Substitutions in a minibinder against a Hypocreales nucleoside 2-deoxyribosyltransferase

The binder covers a surface of Hypocreales nucleoside 2-deoxyribosyltransferase formed by the C-terminal helix, neighboring loops and the N-terminus. All structures and binding effects described here are computed, and none is measured.

Target sequence: MSASIVLAPERPAPDSGSRKAIFLAGTTSPTGEPDWRLTLTDALSNFPITIYNPKRNDWDAIWKEDFSDDRWAEQVQWELEMQDKADIVVVFLHGVSPAPISLLELGLCVKSGRAIVCALEGYTKRGNVEAVCRRYGAKLVSLEKDLIDAVIERLSQL

Starting binder sequence: GYDIEDLFLRYFAKFYQYMKSQGKDVEDLASEEAMQEFFEFLVENGLSEEFIEELAELYALQFFQ

Modelled complex:
């Protein structure tokens, strides 16, 4: 069966827990290029995996970003739960934004050996990301095409 | 302890990389030729006949149903 996509805030089917899953953390800001999540998802479409995509079309920047807003709270709880369930956490960092939540998510998963990081040359904190990846043995690449290859390599070793 | 679906994912990913390294088309894996290449790839990787048959069946289910 081809890749299945679970888009926030939907949850995977209860009996799907045996399939390997990939969480797509990283830059959500527009870059002027195709959406990296869609590019990676298309490249993996023939693999029998589940992809957790947090970037929903109905996200609204007007939402209050704390637990007083149920819409925000639902999204953040979904993100944390799916990251905990994923076998691979992809972290993509583009220089268009500092992406502080993506860096937090890297910190939550890097020690478990599940992170695969793509930090493009223009990303301001690339050096700190590199230091973290070196310390904990996480794969770090600099190009989107290399990220695709790194994910497939990880799938070949699961 | 093994899960045949995990084994399929692992060897399908290895096969994908192999095909790409040979300059072969990884966009059209739903052909009898691609399925035959997958079978031969599994044999070259030294898997038991039982596993090869199970993985080949999963390949067929994915691309021909």
């Amino acid at each position: 069966m081809s890749a299945s996509i679970v888009l926030a805030p939907e949850r995977p089917a209860p009996d799907s827990g045996s399939r390997k899953a990939i969480f797509l953390a990283g830059t959500t800001s527009p870059t002027g290029e195709p959406d990296w999540r869609l590019t990676l998802t298309d490249a993996l479409s023939n693999f029998p995996i589940t992809i957790y995509n947090p970037k929903r079309n109905d996200w609204d920047a007007i939402w209050k970003e704390d637990f007083s807003d149920d819409r925000w709270a639902e999204q953040v709880q979904w993100e944390l739960e799916m990251q905990d369930k994923a076998d691979i956490v992809v972290v993509f960092l583009h220089g268009v934004s500092p992406a502080p939540i993506s860096l937090l998510e890297l910190g939550l998963c890097v020690k478990s050996g599940r992170a695969i990081v793509c930090a493009l040359e223009g990303y301001t904190k690339r050096g700190n990301v590199e230091a973290v990846c070196r310390r904990y043995g996480a794969k770090l690449v600099s190009l989107e095409k290399d990220l695709i290859d790194a994910v497939i390599e990880r799938l070949s070793q699961l | 302890g093994y899960d045949i679906e995990d084994l399929f994912l692992r060897y399908f990913a290895k096969f994908y990389q192999y095909m790409k390294s040979q300059g072969k088309d990884v966009e059209d894996l739903a052909s009898e030729e691609a399925m035959q290449e997958f079978f031969e790839f599994l044999v070259e990787n030294g898997l038991s006949e039982e596993f090869i048959e199970e993985l080949a069946e999963l390949y067929a289910l994915q691309f021909f149903q």

The target's Phe47, Pro48, Ile49, Ile152 and Leu155 form a nonpolar patch bordered by Lys20, Asp149, Glu153 and Ser156. Binder helix 1 lies across it, while helix 4 reaches the target's Met1 and Asn46. Each mutant is compared with the baseline, the best design so far. Substituted residues always belong to the binder, and the partners they contact belong to the target.

The first mutant changes leucine 9 to isoleucine, alanine 13 to lysine and leucine 29 to glutamate. Leu9 rests against target Lys20, Phe47, Pro48, Ile49 and Leu155, Ala13 against Phe47, Leu155 and Ser156, and Leu29 grazes Asn46. Predicted binding is much weaker, with no reliable placement of the binder. A long, charged lysine probably fits poorly in alanine's largely nonpolar site, although the other substitutions may contribute.

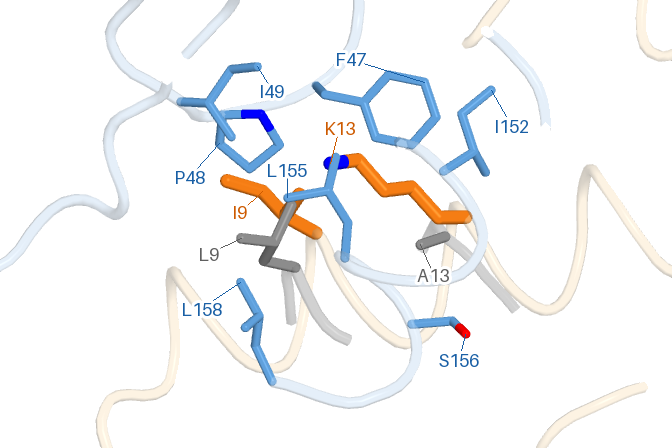
Leucine 9 to isoleucine and alanine 13 to lysine, overlaid on the baseline pose near target Phe47 and Leu155, with old side chains gray, new ones orange and target residues blue. The close-ups each come from a single predicted structure, whose polar contacts are dashed; the description keeps to bonds found in a majority of the models.

Arginine 10 to tyrosine is paired with lysine 14 to threonine. Both original residues touch target Ser156, and they hydrogen-bond to the backbones of Leu158 and Ser156, respectively. Predicted affinity falls sharply. Both bonds disappear, suggesting that long, positive side chains suit the exposed carbonyls at the end of the target helix.

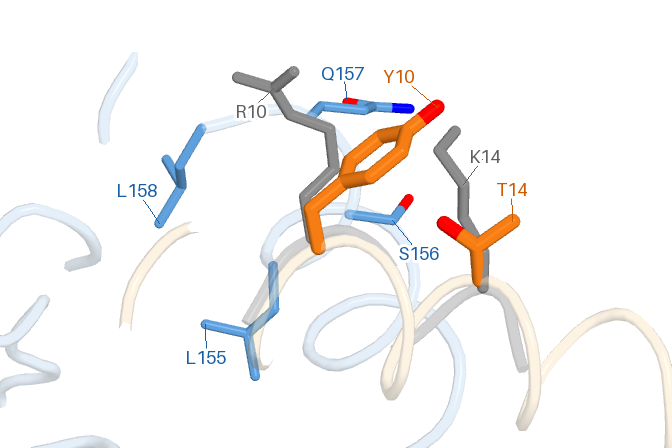
Arginine 10 to tyrosine and lysine 14 to threonine beside target Ser156 and Leu158.

The next mutant combines phenylalanine 12 to leucine, glutamine 17 to asparagine and glutamine 62 to threonine. Phe12 contacts target Asn46 and Phe47, Gln17 touches Ile152 and hydrogen-bonds to Glu153, and Gln62 bonds to the Met1 and Asn46 backbones. Predicted binding is about the same, and the baseline stays. The smaller residues retain the contact with Phe47 and the bonds to Glu153 and Met1, which may be sufficient.

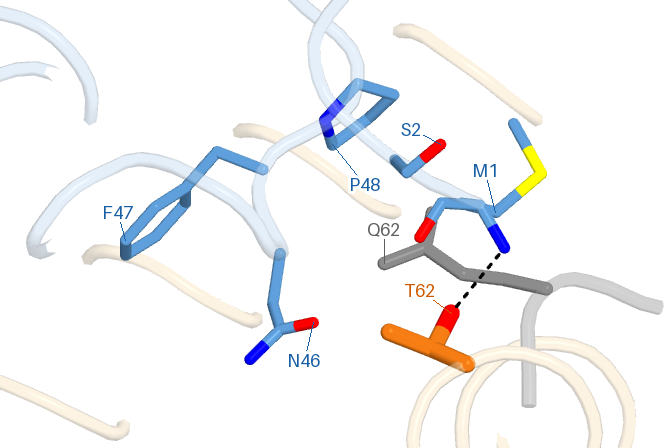
Glutamine 62 to threonine near target Met1 and Asn46.

Glutamine 62 to threonine returns alongside phenylalanine 8 to tyrosine, at a helix 1 position that leans on target Pro48. This mutant outperforms in silico and becomes the baseline. Tyr8 touches Met1 as well as Pro48, Thr62 bonds to the Met1 backbone and contacts Asn46, and binder Leu58 also reaches Met1. A better-enclosed target N-terminus may explain the gain, which cannot be assigned to either substitution alone.

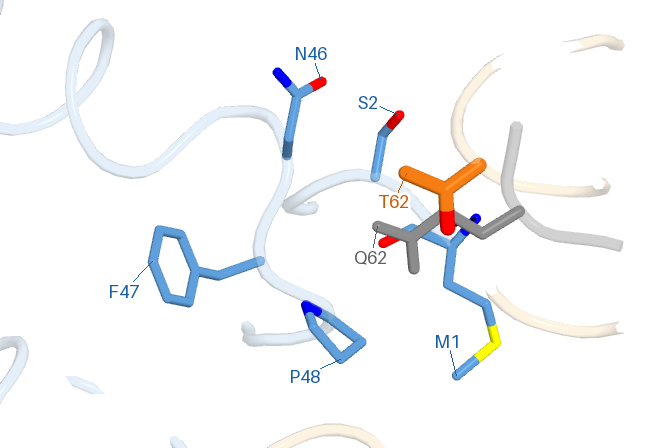
Glutamine 62 to threonine with target Met1, Ser2 and Asn46.

Phenylalanine 12 to leucine is now combined with valine 26 to methionine and phenylalanine 51 to aspartate. Phe12 contacts target Phe47, while the other two have no stable partner. The set is predicted to boost binding and is carried forward. Leu12 stays on Phe47, and Met26 extends from helix 2 to Asn46 and Phe47, plausibly covering more nonpolar surface. Asp51 remains away from the target, so contacts reveal nothing of its role.

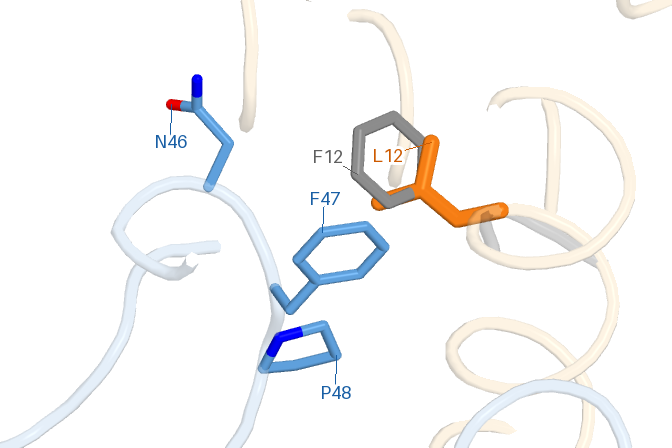
Phenylalanine 12 to leucine beside target Asn46, Phe47 and Pro48.

Glutamine 17 to asparagine is next tested with leucine 58 to methionine. In this baseline, Gln17 touches target Glu153 and hydrogen-bonds to Ser156, while Leu58 touches Met1. Predicted affinity is essentially unchanged, and neither substitution is adopted. Asn17 bonds to Glu153 and Met58 stays on Met1, so similar interactions appear to replace the old ones.

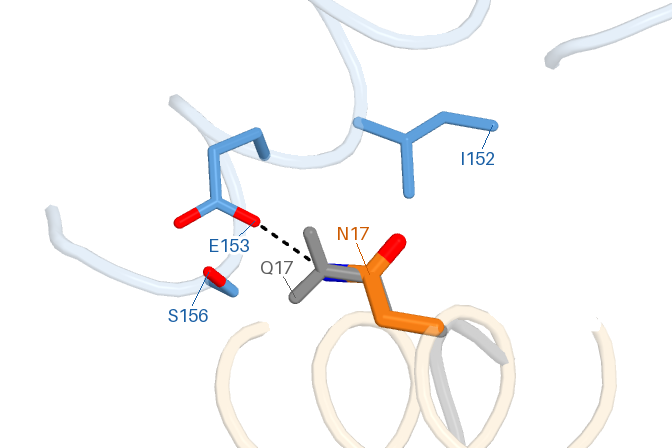
Glutamine 17 to asparagine near target Glu153 and Ser156.

From the same baseline come tyrosine 2 to glutamate, glutamine 17 to phenylalanine and leucine 58 to methionine. Tyr2 sits in a loop without a lasting target contact. The mutant is expected to be a stronger binder and becomes the baseline. Phe17 lies across target Asp149, Ile152 and Glu153, binder Tyr16 gains a hydrogen bond to Asp149, and binder Leu61 forms a backbone-to-backbone bond with Met1. The ring's broad coverage of the target helix is a likely contributor, since Met58 brought no gain with Asn17, but an indirect effect of Glu2, which has no steady partner, remains possible.

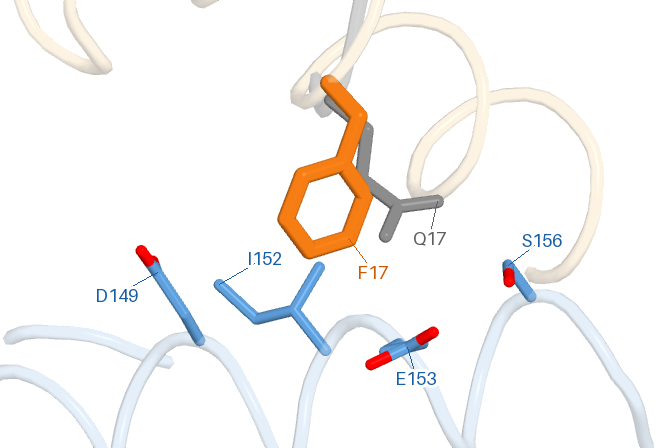
Glutamine 17 to phenylalanine against target Asp149, Ile152 and Glu153.

Glutamate 5 to phenylalanine, tyrosine 8 to phenylalanine and leucine 9 to methionine all alter helix 1. Glu5 forms a salt bridge with target Arg19, Glu5 and Tyr8 both touch Met1 and Pro48, and Leu9 fills the nonpolar patch. The mutant performs comparably in silico and is not retained. Phe5 lies against Met1, Arg19 and Pro48, Phe8 loses Met1, and Met9 keeps leucine's partners except Phe47. New packing, including binder Ala13 against Phe47 and Ile152, may offset the lost polar interactions.

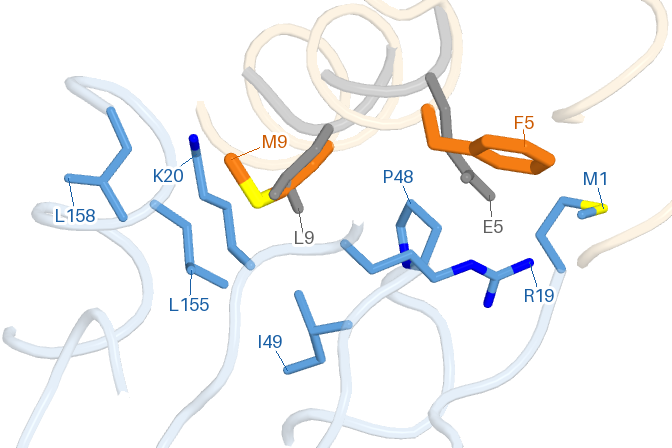
Leucine 9 to methionine and glutamate 5 to phenylalanine near target Arg19, Pro48 and Leu155.

Leucine 9 to methionine is then paired with alanine 13 to isoleucine. Ala13 sits against target Leu155 and Ser156, one helical turn from Leu9. Predicted binding is far weaker. Ile13 adds contacts with Phe47 and Ile152, but Met9 retains only Pro48, and binder Arg10 loses Ser156 and Leu158. Because Met9 was tolerated in the preceding mutant, the bulkier isoleucine may be wedging the helix off the surface.

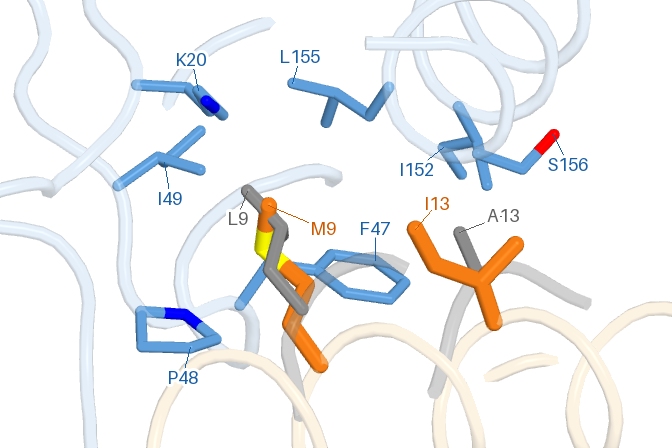
Leucine 9 to methionine and alanine 13 to isoleucine near target Phe47, Pro48 and Leu155.

Another mutant joins leucine 9 to methionine with tyrosine 16 to arginine and lysine 20 to arginine. Tyr16 touches target Ile152 and bonds to Asp149, which also forms a salt bridge with binder Lys20. Predicted affinity drops steeply, and no dependable pose emerges. Replacing the ring beside Ile152 with a charged group may be costly, but without a pose the cause is uncertain.

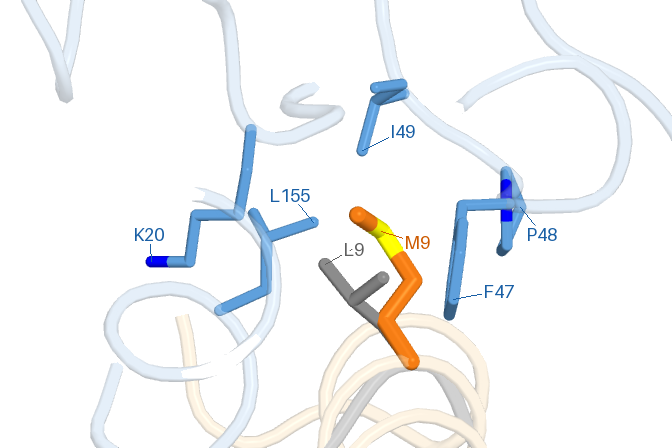
Leucine 9 to methionine, overlaid on the baseline pose near target Lys20, Phe47 and Leu155.

Alanine 13 to isoleucine recurs with aspartate 6 to tyrosine and phenylalanine 63 to serine. Asp6 only brushes target Ser18 and Lys20, and Phe63 rests on Asn46. The combination is predicted to diminish binding greatly. Tyr6 bonds to the Leu158 backbone, whereas Ser63 has no stable partner. Ile13 again reaches Phe47 and Ile152 while binder Leu9 loses contacts, here with Lys20 and Leu155, which supports the idea of crowding at position 13.

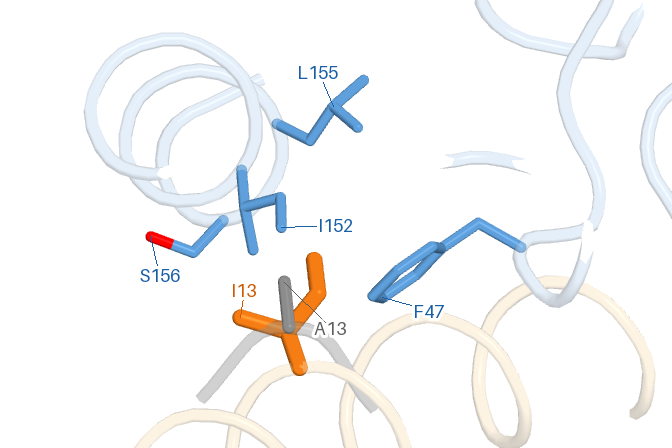
Alanine 13 to isoleucine among target Phe47, Ile152, Leu155 and Ser156.

Glutamate 5 to arginine, arginine 10 to asparagine and phenylalanine 17 to methionine replace the partners of target Arg19, the Leu158 backbone and the Asp149 to Glu153 stretch, respectively. The mutant underperforms in silico. Arg5 merely skims Met1, Asn10 touches Ser156 without bonding to Leu158, and Met17 no longer reaches Asp149. Charge repulsion from Arg19 and shorter reach at position 10 could both contribute.

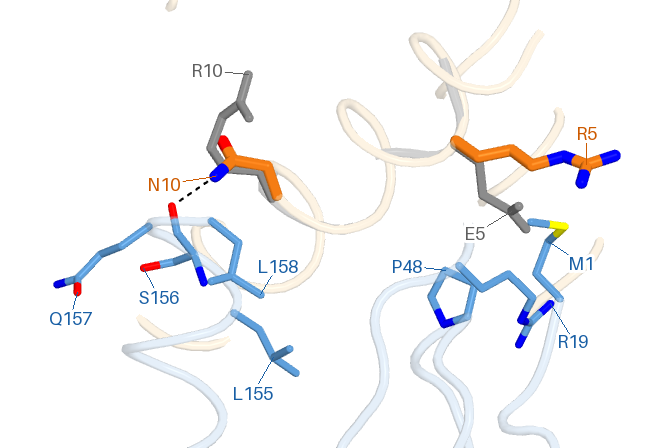
Arginine 10 to asparagine and glutamate 5 to arginine near target Arg19, Ser156 and Leu158.

Aspartate 6 to lysine is tested with lysine 14 to tryptophan. Asp6 lies at the edge of target Lys20, and Lys14 bonds to the Ser156 backbone. The result is expected to be a much weaker binder, and its position on the target is unresolved. Lys6 could repel the target lysine, while a rigid tryptophan may be unable to reproduce the backbone bond.

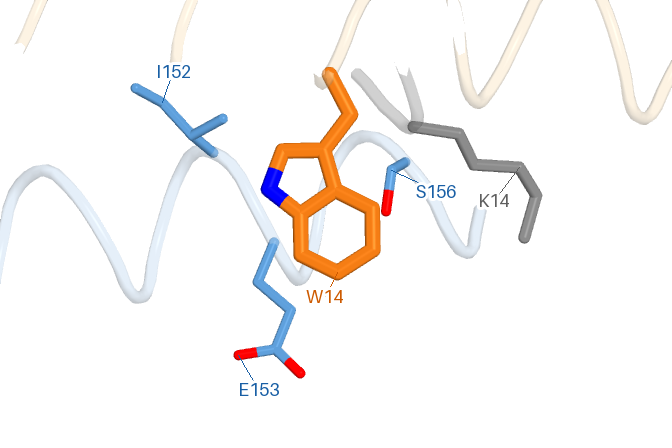
Lysine 14 to tryptophan near target Ile152, Glu153 and Ser156.

Aspartate 3 to leucine, arginine 10 to phenylalanine and methionine 26 to glutamate affect a loop residue grazing target Ser18, the donor to the Leu158 backbone and a partner of Phe47. Predicted binding is again much weaker, without a trustworthy pose. Phenylalanine cannot donate arginine's hydrogen bond and glutamate is a poor match for an aromatic ring, so either could be responsible.

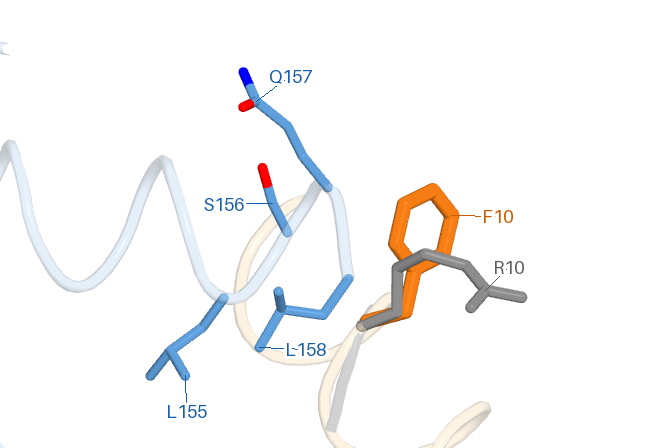
Arginine 10 to phenylalanine, overlaid on the baseline pose near target Ser156 and Leu158.

Tyrosine 8 to phenylalanine, lysine 20 to arginine and phenylalanine 63 to tyrosine are conservative changes facing target Met1 and Pro48, Asp149, and Asn46, respectively. Predicted affinity falls. Arg20 preserves the salt bridge and Tyr63 bonds to the Asn46 backbone, but Phe8 and binder Leu61 lose Met1, and binder Met26 loses Phe47. The same Met1 losses accompanied Phe8 earlier without a net penalty, so they may matter only when nothing compensates.

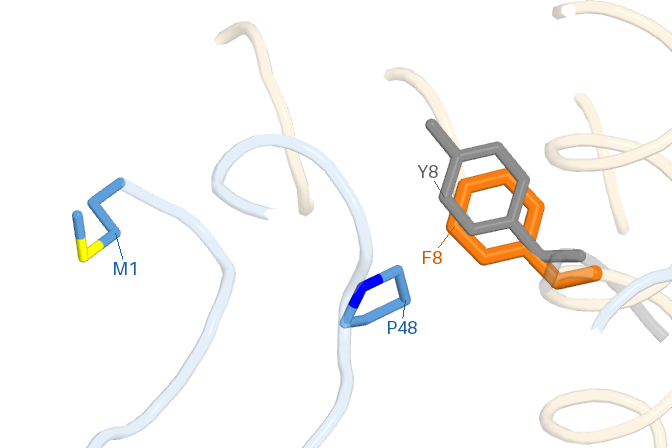
Tyrosine 8 to phenylalanine beside target Met1 and Pro48.

Leucine 9 to isoleucine, tyrosine 16 to isoleucine and lysine 20 to tryptophan change the residue in the nonpolar patch and both hydrogen-bond donors to target Asp149. The mutant underperforms by a wide margin in silico. The binder shifts, and none of the new side chains holds a contact. Altered shape at position 9 and lost pairing with Asp149 probably unseat helix 1, though their effects cannot be separated.

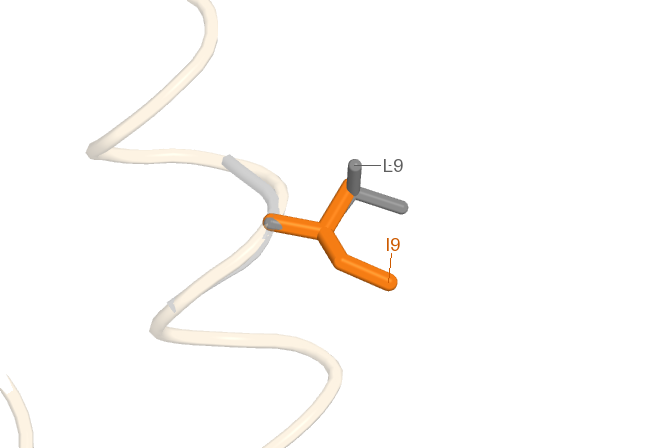
Leucine 9 to isoleucine, with the baseline binder overlaid on the mutant pose and no target residue near enough to draw.

The best design is the baseline established by the Phe17 mutant. It carries Glu2, Tyr8, Leu12, Phe17, Met26, Asp51, Met58 and Thr62, has a confidently modelled interface, and is predicted to bind far more strongly than the starting binder.

Final binder sequence: GEDIEDLYLRYLAKFYFYMKSQGKDMEDLASEEAMQEFFEFLVENGLSEEDIEELAEMYALTFFQ

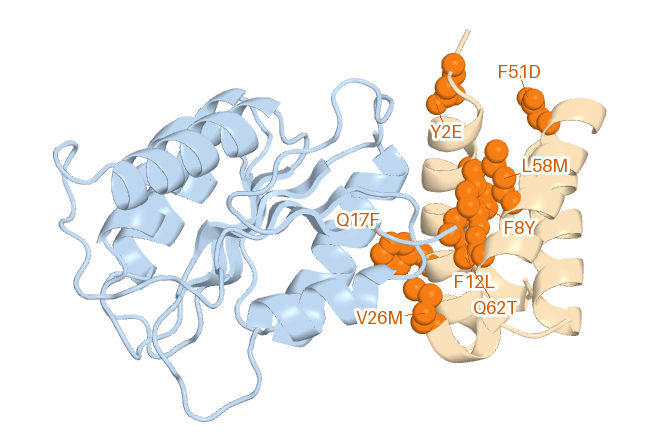
The final complex, with the target pale blue, the binder pale orange and side chains that differ from the start as orange spheres.

The predictions favor a closely seated helix 1, with leucine at binder position 9 in the target's nonpolar patch and a small alanine at 13 against Leu155 and Ser156. Methionine at 9 is tolerated in one combination. Nonpolar binder residues at 12 and 26 cover Phe47, and aromatic rings at 16 and 17 cover Ile152. Around this core, binder Arg10 and Lys14 donate hydrogen bonds to the target's C-terminal backbone, Tyr16 and Lys20 pair with Asp149, and Glu5 pairs with Arg19. Binder Tyr8, Met58, Leu61 and Thr62 enclose Met1, while Phe63 rests on Asn46.

Because every mutant carries several substitutions, individual preferences remain inferences. The predictions argue against bulk at binder position 13, isoleucine at 9, replacing Arg10, Lys14 or Tyr16, and placing positive charge opposite the target's Arg19 and Lys20. Added contacts appear useful only when the rest of helix 1 stays seated.